User: The target is a cupin type-2 domain-containing protein from Actinomycetota.

Target sequence: MQVLSSAGRFAPPDPGEGRRYTEELRVPDLSVGTYCIPVGGEDTQSPHTEDEVYVVAAGRARLTAESGTVDVGPGSVVFVPAGEEHRFTDITEDLTVLVFFGPAEYTRRDA

Starting antibody Fv, numbered sequentially along each chain: VH: QVQLQQSGPRLVRPSQTLSLTCAISGDSITNSDRFWSWIRQSPSRGLEWLGRTFNLLGWINDYAVSVKSRITVNPDTSRNQFTLQLNSVTPEDTALYYCAREIRGDSGNLIWGQGTLVTVSS VL: QSALTQPASVSGSPGQSITISCTGTSSDKVKFFGISWYQQHPDKAPKVLLYELSSRTSGVSSRFSGSKSGNTASLTISGLQAEDQADYHCSSYDNGYLMVFGGGTKLTVL

Predicted starting complex, target first:
Amino acid sequence: MQVLSSAGRFAPPDPGEGRRYTEELRVPDLSVGTYCIPVGGEDTQSPHTEDEVYVVAAGRARLTAESGTVDVGPGSVVFVPAGEEHRFTDITEDLTVLVFFGPAEYTRRDA
Amino acid sequence: QVQLQQSGPRLVRPSQTLSLTCAISGDSITNSDRFWSWIRQSPSRGLEWLGRTFNLLGWINDYAVSVKSRITVNPDTSRNQFTLQLNSVTPEDTALYYCAREIRGDSGNLIWGQGTLVTVSS
Amino acid sequence: QSALTQPASVSGSPGQSITISCTGTSSDKVKFFGISWYQQHPDKAPKVLLYELSSRTSGVSSRFSGSKSGNTASLTISGLQAEDQADYHCSSYDNGYLMVFGGGTKLTVL
């Protein structure tokens, strides 16, 4: 059993950066990271080769995807299937998101 | 002010290993928001992405299918640089080789090295 | 073997607007997202003009714009100038989201 004590905690981006992603767990079937976007930050993402789940730990924003737009806030859980373009928009409070990939991010590129 | 400075031999014999180095200034190779890539250009094939290395909890590599059996891209964190090794080269590997930095969240936002023309001939 | 098709050459006169196309060939080989455009002058490395379809990098003139319709992306250069004479490359991603390039377009300013 492993406690991911830093996961789900806001860490500001480095100077000059608009966002911060930190991976806290990587095993073959799963990766877990924390995605932080402050108010005024930018989220531009490529689609992922793996399915993902977002859990919003703190903050408020919209999640815009090909399939639609939803408001998100603490406790929101969003599934984004592999290949769907998406990004967070309209960040009104510093955003902290737990990100789960199944399997681990960047492992389906070999298929 | 990010700059990528390439070095390495410009002439390689067939069947040998092509080795190039890309030194980074103004950025850190361990920045988890970066892809560190090699791209080559030839008159017959145009621009061709070869592979990358990048750092999350550990180092991850991705390679183009066409060279996957022969390529290795390695980071050197102590020198803030990364290398290309391409084994068993043939004259078809003659090209202008570039290293590049891609910002992981900004697809296609590349900074390019100055380029190294590598000729593979006997 | 390029998964992205560009015209081999395009020409225009100073002051004109021109368009360079980049077309995805097969949907099972190219995802056609994250479209980027690079300008390459002779004996120079390419430099990014646009990334994420239409985002200009710092210092790139607003004369350069990007758009997409269906499976074709377009780079438009308005107010064509002699210094715009260069090779232009587009890029996108394959099914594994690894970068792929178009064949390149030589722009001649007459």

Advisor: None of these antibodies has been made or tested; their structures and binding effects are all predictions.

User: With H: and L: marking the antibody's heavy and light chains, and target residues unprefixed, is complex formation favoured or disfavoured by histidine in place of H:Arg34 and leucine in place of both H:Phe35 and H:Ile60?

Advisor: Disfavoured, by prediction. The salt bridge from H:Arg34 to Glu17 becomes a hydrogen bond, and neighbouring H:Asp33 loses its bridge to Arg19. H:Phe35 and H:Ile60 both rest against Tyr106, whereas H:Leu35 leaves the target and H:Leu60 only grazes it. Lost charge pairing and lost packing may both matter. The starting design remains the current lead.

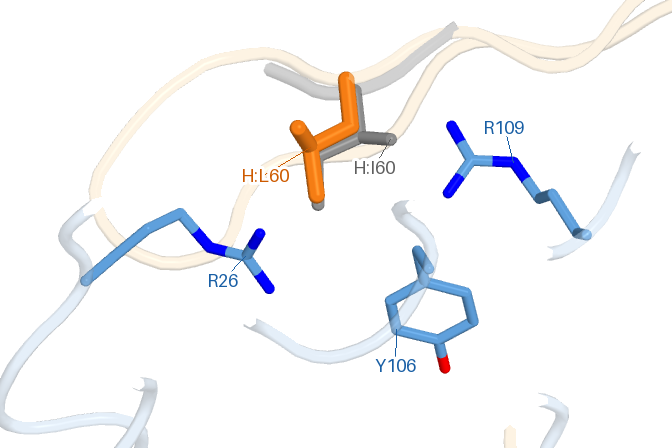
Leucine (orange) in place of H:Ile60 (gray), with target residues Arg26, Tyr106 and Arg109 in blue. In every panel, a dashed line is a polar contact in that particular model; the text goes by what most predictions agree on, which may be fewer bonds.

User: What is the net effect of methionine in place of H:Phe54, glutamine in place of H:Leu57 and tyrosine in place of L:Phe32?

Advisor: A large net gain in predicted binding. H:Leu57 lies along Glu23 to Arg26; glutamine still leans on Arg26 and adds a hydrogen bond to the Glu23 backbone, so an amide may suit this polar strand better. H:Met54 gives up the ring's packing on Tyr106 and just brushes Arg109, while neither L:Phe32 nor L:Tyr32 makes lasting contact. The pose also shifts, bringing H:Asp33 onto Tyr21 and pairing H:Arg34 with Asp14. No single replacement can take the credit, and all three carry forward in the current lead.

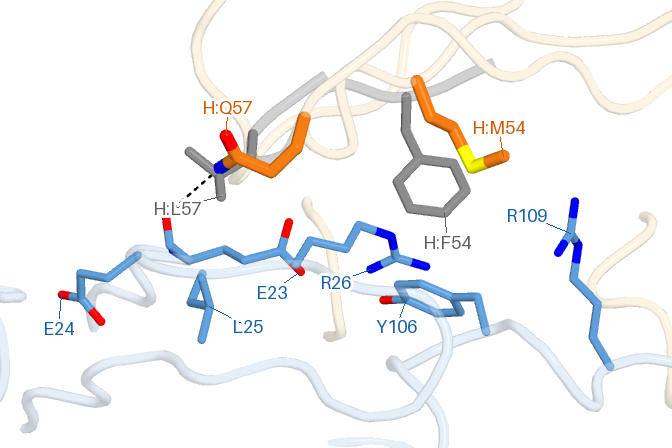
Glutamine in place of H:Leu57 and methionine in place of H:Phe54, with target Glu23, Arg26, Tyr106 and Arg109.

User: Is binding preserved with tryptophan in place of H:Gly105, asparagine in place of L:Phe33 and tyrosine in place of L:Gly34?

Advisor: No, predicted binding falls sharply. In the current lead, H:Gly105 hydrogen-bonds to Ser46, backbone to backbone, and L:Phe33 covers Ser46 and Pro47. Adding bulk and removing a ring could disturb that patch, but the variant has no reliable bound structure to confirm it.

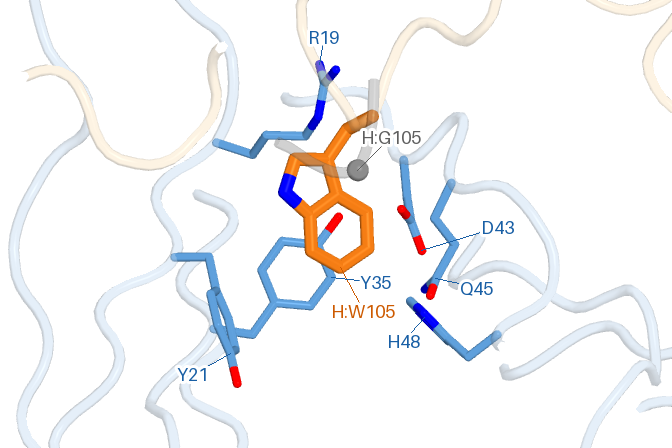
Tryptophan in place of H:Gly105, with target Tyr21, Tyr35, Gln45 and His48.

User: Should tyrosine in place of L:Gly34, by itself, go into the affinity-maturation round?

Advisor: No; it is predicted to undermine binding severely. The glycine has no persistent target contact, yet replacing it leaves no convincing docked arrangement. Perhaps the loop needs its small size or backbone freedom; the contacts don't explain it.

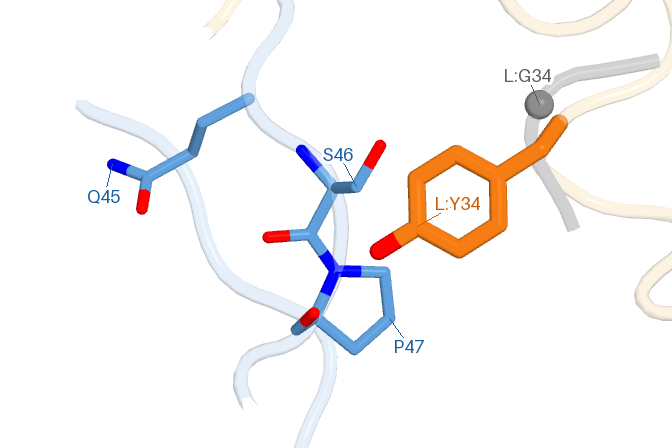
Tyrosine in place of L:Gly34, laid onto the current lead's pose, with target Gln45, Ser46 and Pro47.

User: Would tryptophan in place of H:Gly105, with phenylalanine in place of both H:Asn109 and L:Tyr97, be a gain or a loss?

Advisor: A predicted loss. The tryptophan enters a largely aromatic pocket including Tyr21, Tyr35, His48 and Phe101, and hydrogen-bonds to Glu105. However, Ser46 loses its hydrogen bonds to H:Gly105 and H:Ser107, and H:Asp33 loses its bond to Tyr21. L:Phe97 trades Thr49 for Tyr106, while H:Phe109, like the asparagine, stays off the target. The new packing apparently fails to repay the lost polar contacts.

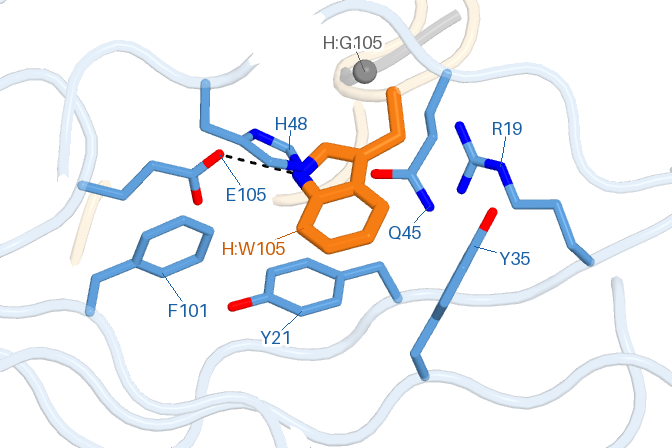
Tryptophan in place of H:Gly105, with target Tyr21, Tyr35, His48, Phe101 and Glu105.

User: Is complex formation favoured or disfavoured by tryptophan in place of H:Leu56, lysine in place of H:Arg101 and aspartate in place of L:Gly96?

Advisor: Strongly disfavoured, in the prediction. In the current lead, H:Leu56 sits against Arg26 and Tyr106, H:Arg101 pairs with Glu17, and L:Gly96 skims Arg109 and Asp110. Crowding, lysine's shorter reach or repulsion from Asp110 could each hurt, but the variant's placement is too uncertain to tell.

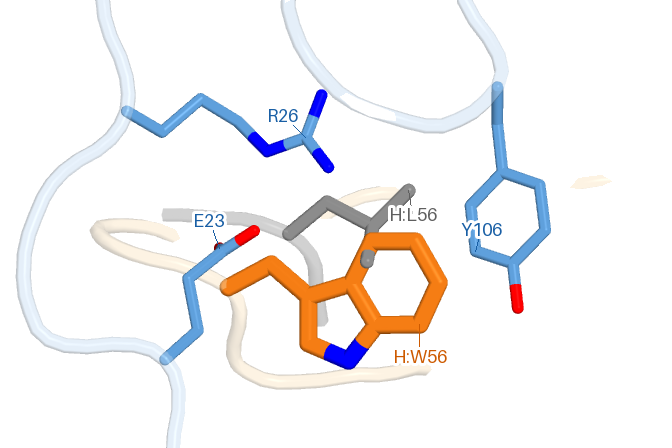
Tryptophan in place of H:Leu56, with target Glu23, Arg26 and Tyr106.

User: What is the net effect of histidine in place of H:Ser32, proline in place of L:Gly96 and phenylalanine in place of L:Tyr97?

Advisor: A large net loss in computed binding. Beforehand, H:Ser32 only grazes Glu23, and L:Tyr97 lies against Thr49 and Arg109. Proline might distort the loop carrying that tyrosine, though without a dependable model of the complex the cause stays open.

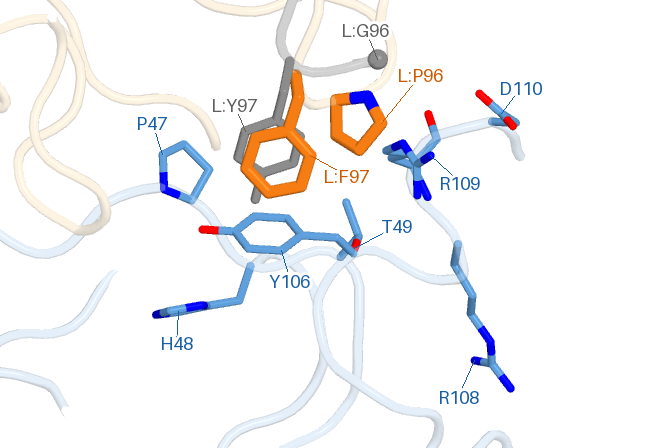
Phenylalanine in place of L:Tyr97 and proline in place of L:Gly96, with target Thr49, Arg109 and Asp110.

User: Is binding preserved with asparagine in place of H:Asp33?

Advisor: No, it is predicted to drop steeply. Asparagine keeps the hydrogen bond to the Tyr21 backbone but loses the packing there and the salt bridge to Arg19. The links from H:Arg34 to Asp14 and H:Gly105 to Ser46 also go. Since the side chains are similar in size, the negative charge probably matters, despite Glu17 being close.

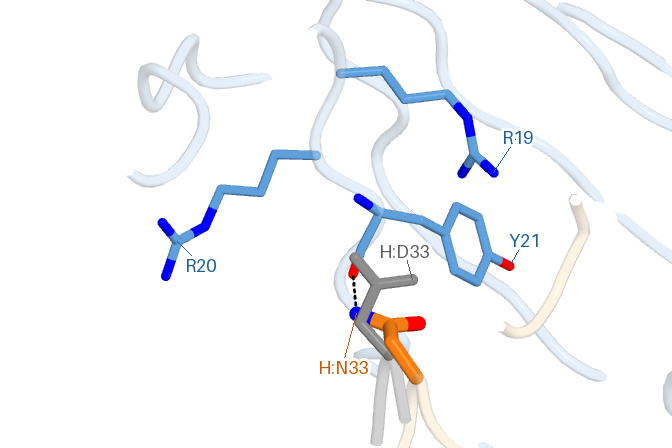
Asparagine in place of H:Asp33, with target Arg19, Arg20 and Tyr21.

User: Should asparagine in place of H:Arg104, leucine in place of H:Gly105 and histidine in place of L:Phe33 go into affinity maturation?

Advisor: No; together they are expected to weaken binding greatly. H:Arg104 bridges to Glu23 and Glu105 while lying against Tyr21 and Tyr106; the short, neutral asparagine merely rests on Arg19. H:Leu105 exchanges the Ser46 bond for contact with Tyr106, L:His33 keeps only Pro47, and H:Asp33 releases Arg19 and Tyr21. Losing the arginine looks costly, but its share isn't isolated.

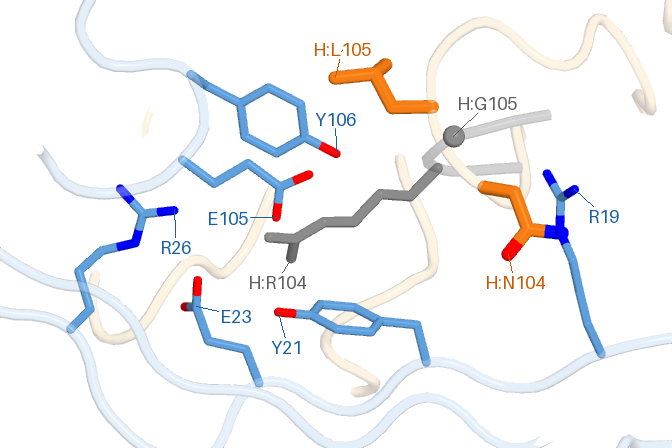
Asparagine in place of H:Arg104 and leucine in place of H:Gly105, with target Arg19, Glu23, Glu105 and Tyr106.

User: Would tryptophan in place of H:Gly105 alone be a gain or a loss?

Advisor: A loss, as modelled. The ring again settles among Tyr21, Tyr35, His48, Val99 and Phe101 and hydrogen-bonds to Glu105. Yet the backbone bond to Ser46 disappears, as does H:Asp33's hold on Tyr21. Filling this pocket seems to pull other contacts out of position.

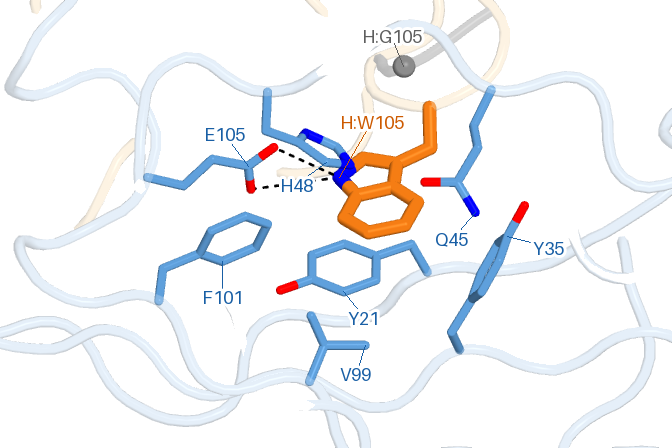
Tryptophan in place of H:Gly105, with target Tyr21, Tyr35, Val99, Phe101 and Glu105.

User: Is complex formation favoured or disfavoured by histidine in place of H:Met54, tryptophan in place of H:Asn61 and serine in place of L:Phe33?

Advisor: Heavily disfavoured, by prediction. Both heavy-chain positions go from faint contact with Arg109 to something firmer: H:His54 meets Tyr106, and the H:Trp61 backbone hydrogen-bonds to Arg109. But L:Ser33 abandons Ser46 and Pro47, scarcely reaching Arg87, and H:Asp33 loses its Arg19 bridge. Aromatic rings sit well against proline, so removing this one may contribute.

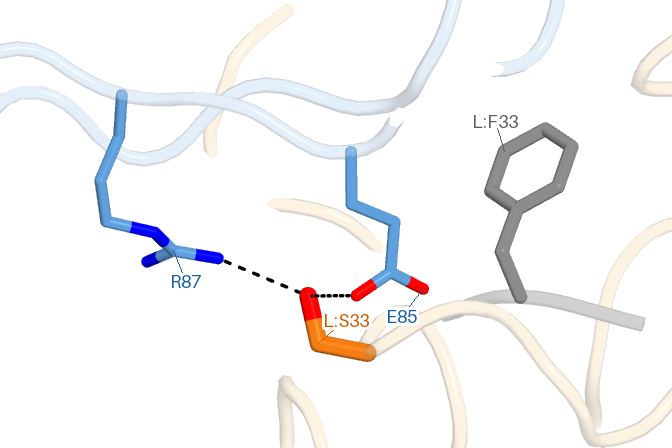
Serine in place of L:Phe33, with the earlier antibody laid onto the new pose beside target Glu85 and Arg87.

User: What is the net effect of asparagine in place of H:Ser32?

Advisor: A net gain in predicted binding. Serine hardly reaches Glu23, whereas asparagine nestles against it and hydrogen-bonds to its backbone. The longer polar side chain appears to span a gap to the strand that H:Gln57 already holds. This replacement joins the current lead.

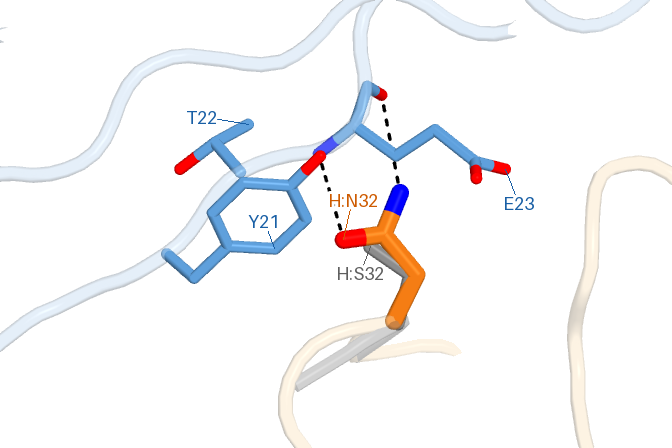
Asparagine in place of H:Ser32, with target Tyr21, Thr22 and Glu23.

User: Is binding preserved when this updated lead takes tryptophan in place of H:Gly105?

Advisor: No, computed binding is reduced. Tryptophan occupies the same pocket, and H:Asp106 picks up a salt bridge to Arg19. In exchange, the glycine's bonding to Ser46 goes, and H:Asp33 loses both its Arg19 bridge and its Tyr21 hydrogen bond. The trade still looks unfavourable with H:Asn32 present.

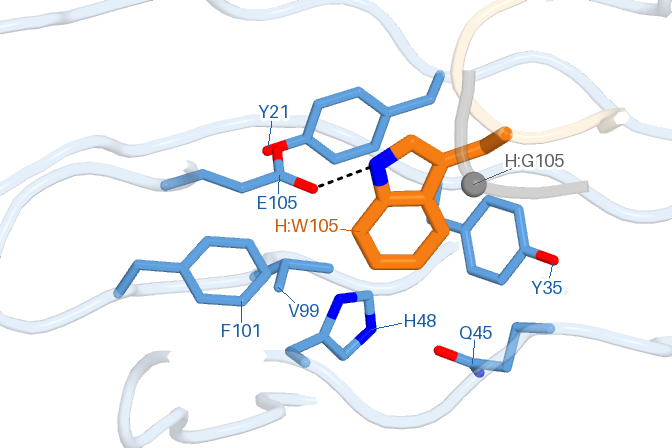
Tryptophan in place of H:Gly105, with target Tyr21, Gln45, His48, Phe101 and Glu105.

User: Should tyrosine in place of L:Gly34, lysine in place of L:Ser55 and phenylalanine in place of L:Tyr97 go into affinity maturation?

Advisor: No; predicted binding suffers badly. L:Tyr34 now reaches Ser46 and Pro47. L:Lys55 turns a hydrogen bond with Glu42 into a salt bridge, but approaches the positive Arg87. L:Phe97, lacking a hydroxyl, loses the hydrogen bond that tyrosine makes to the Pro47 backbone in the current lead. H:Asn32 also leaves Glu23, suggesting a disturbance that spreads across the interface.

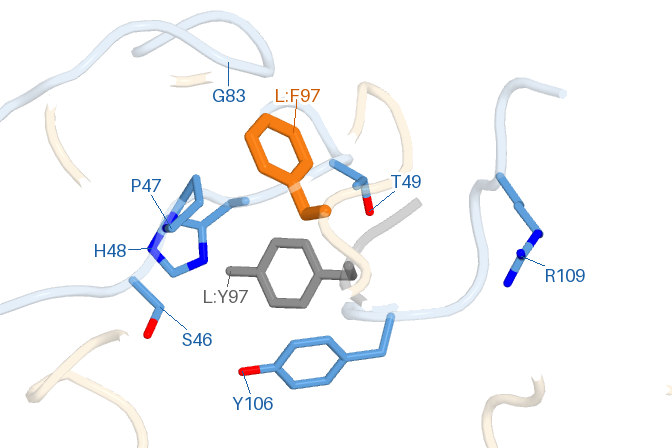
Phenylalanine in place of L:Tyr97, with target Pro47, His48, Thr49, Tyr106 and Arg109.

User: Would tryptophan in place of H:Gly105, tyrosine in place of L:Gly34 and phenylalanine in place of L:Tyr97 be a gain or a loss?

Advisor: A large predicted loss. No trustworthy complex emerges, so the fate of the bonds to Ser46 and Pro47 is unknown. The result fits the earlier losses from each glycine replacement alone.

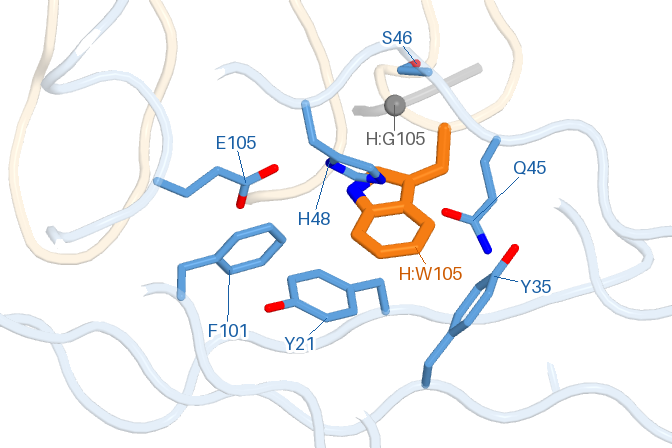
Tryptophan in place of H:Gly105, with target Tyr21, Tyr35, Ser46 and His48.

User: With H:Asn32 present, is complex formation favoured or disfavoured by tryptophan in place of H:Gly105, asparagine in place of L:Phe33 and tyrosine in place of L:Gly34?

Advisor: Strongly disfavoured, as modelled, and again without a well-defined binding mode. The added grip on Glu23 apparently cannot offset changes around Ser46 and Pro47, which H:Gly105 and L:Phe33 otherwise hold.

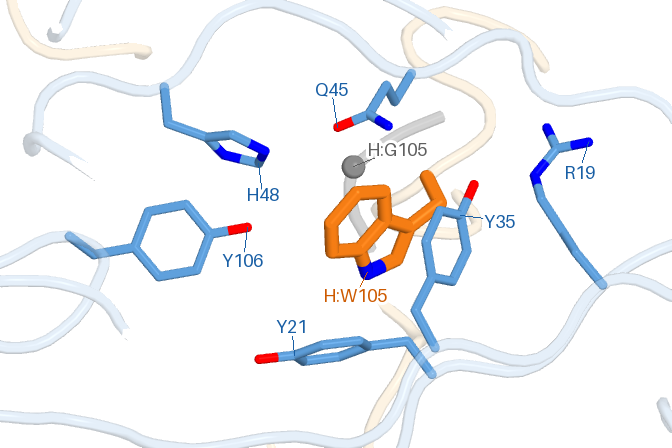
Tryptophan in place of H:Gly105, with target Arg19, Tyr21, His48 and Tyr106.

User: What is the net effect of leucine in place of H:Ile103, tyrosine in place of L:Gly34 and phenylalanine in place of L:Tyr97?

Advisor: A net loss in predicted binding. H:Leu103 sits more firmly on Glu17 and Arg19 than isoleucine does, and L:Tyr34 finds room against Ser46, Pro47 and Glu85. However, H:Ser107 and L:Phe33 lose their Ser46 contacts, L:Phe97 lacks the Pro47 hydrogen bond, and H:Gln57 loses its bond to Glu23. The new tyrosine may displace existing partners of Ser46.

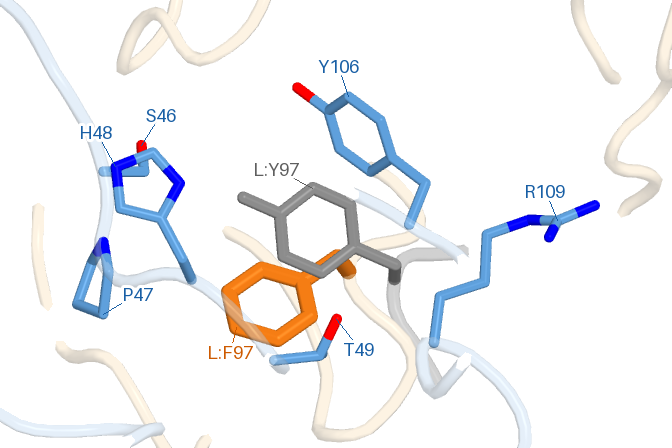
Phenylalanine in place of L:Tyr97, with target Ser46, Pro47, His48 and Thr49.

User: Which design is best overall, and what does this target want?

Advisor: The best has asparagine in place of H:Ser32, methionine in place of H:Phe54, glutamine in place of H:Leu57 and tyrosine in place of L:Phe32. It is predicted to bind far better than the start, with a confidently modelled interface.

Final sequence: VH: QVQLQQSGPRLVRPSQTLSLTCAISGDSITNNDRFWSWIRQSPSRGLEWLGRTMNLQGWINDYAVSVKSRITVNPDTSRNQFTLQLNSVTPEDTALYYCAREIRGDSGNLIWGQGTLVTVSS VL: QSALTQPASVSGSPGQSITISCTGTSSDKVKYFGISWYQQHPDKAPKVLLYELSSRTSGVSSRFSGSKSGNTASLTISGLQAEDQADYHCSSYDNGYLMVFGGGTKLTVL

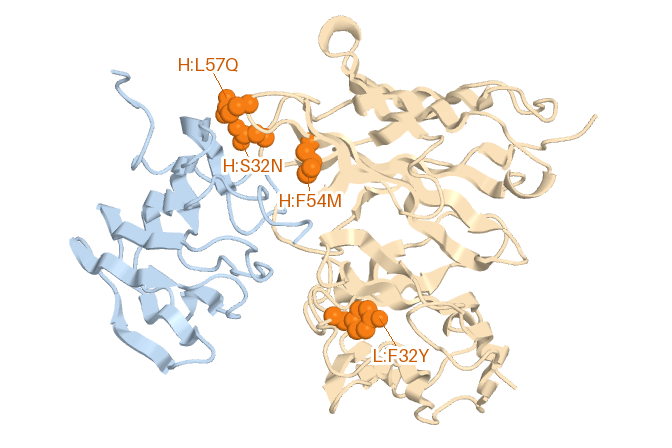
The whole final complex, with the target pale blue, the antibody pale orange and side chains differing from the start as orange spheres.

The predictions favour amides that reach the Glu23 backbone: H:Asn32, which helps on its own, and H:Gln57, which arrives with other replacements. They favour a negative charge at H:Asp33 facing Arg19. Other modelled salt bridges join H:Arg34 to Asp14 and Glu17, H:Arg101 to Glu17, H:Arg104 to Glu23 and Glu105, H:Asp62 to Arg109, and L:Glu52 to Arg87, though no variant isolates them.

Tyr106 takes hydrophobic packing from H:Phe35 and H:Leu56. The loop from Thr44 to Thr49 is held by hydrogen bonds from H:Gly105, H:Asp106 and H:Ser107, and by the aromatic L:Phe33 and L:Tyr97.

The predictions argue against neutralising H:Asp33, or putting tyrosine in place of L:Gly34 or tryptophan in place of H:Gly105. On this target, extra packing seems a poor exchange for established hydrogen bonds and salt bridges.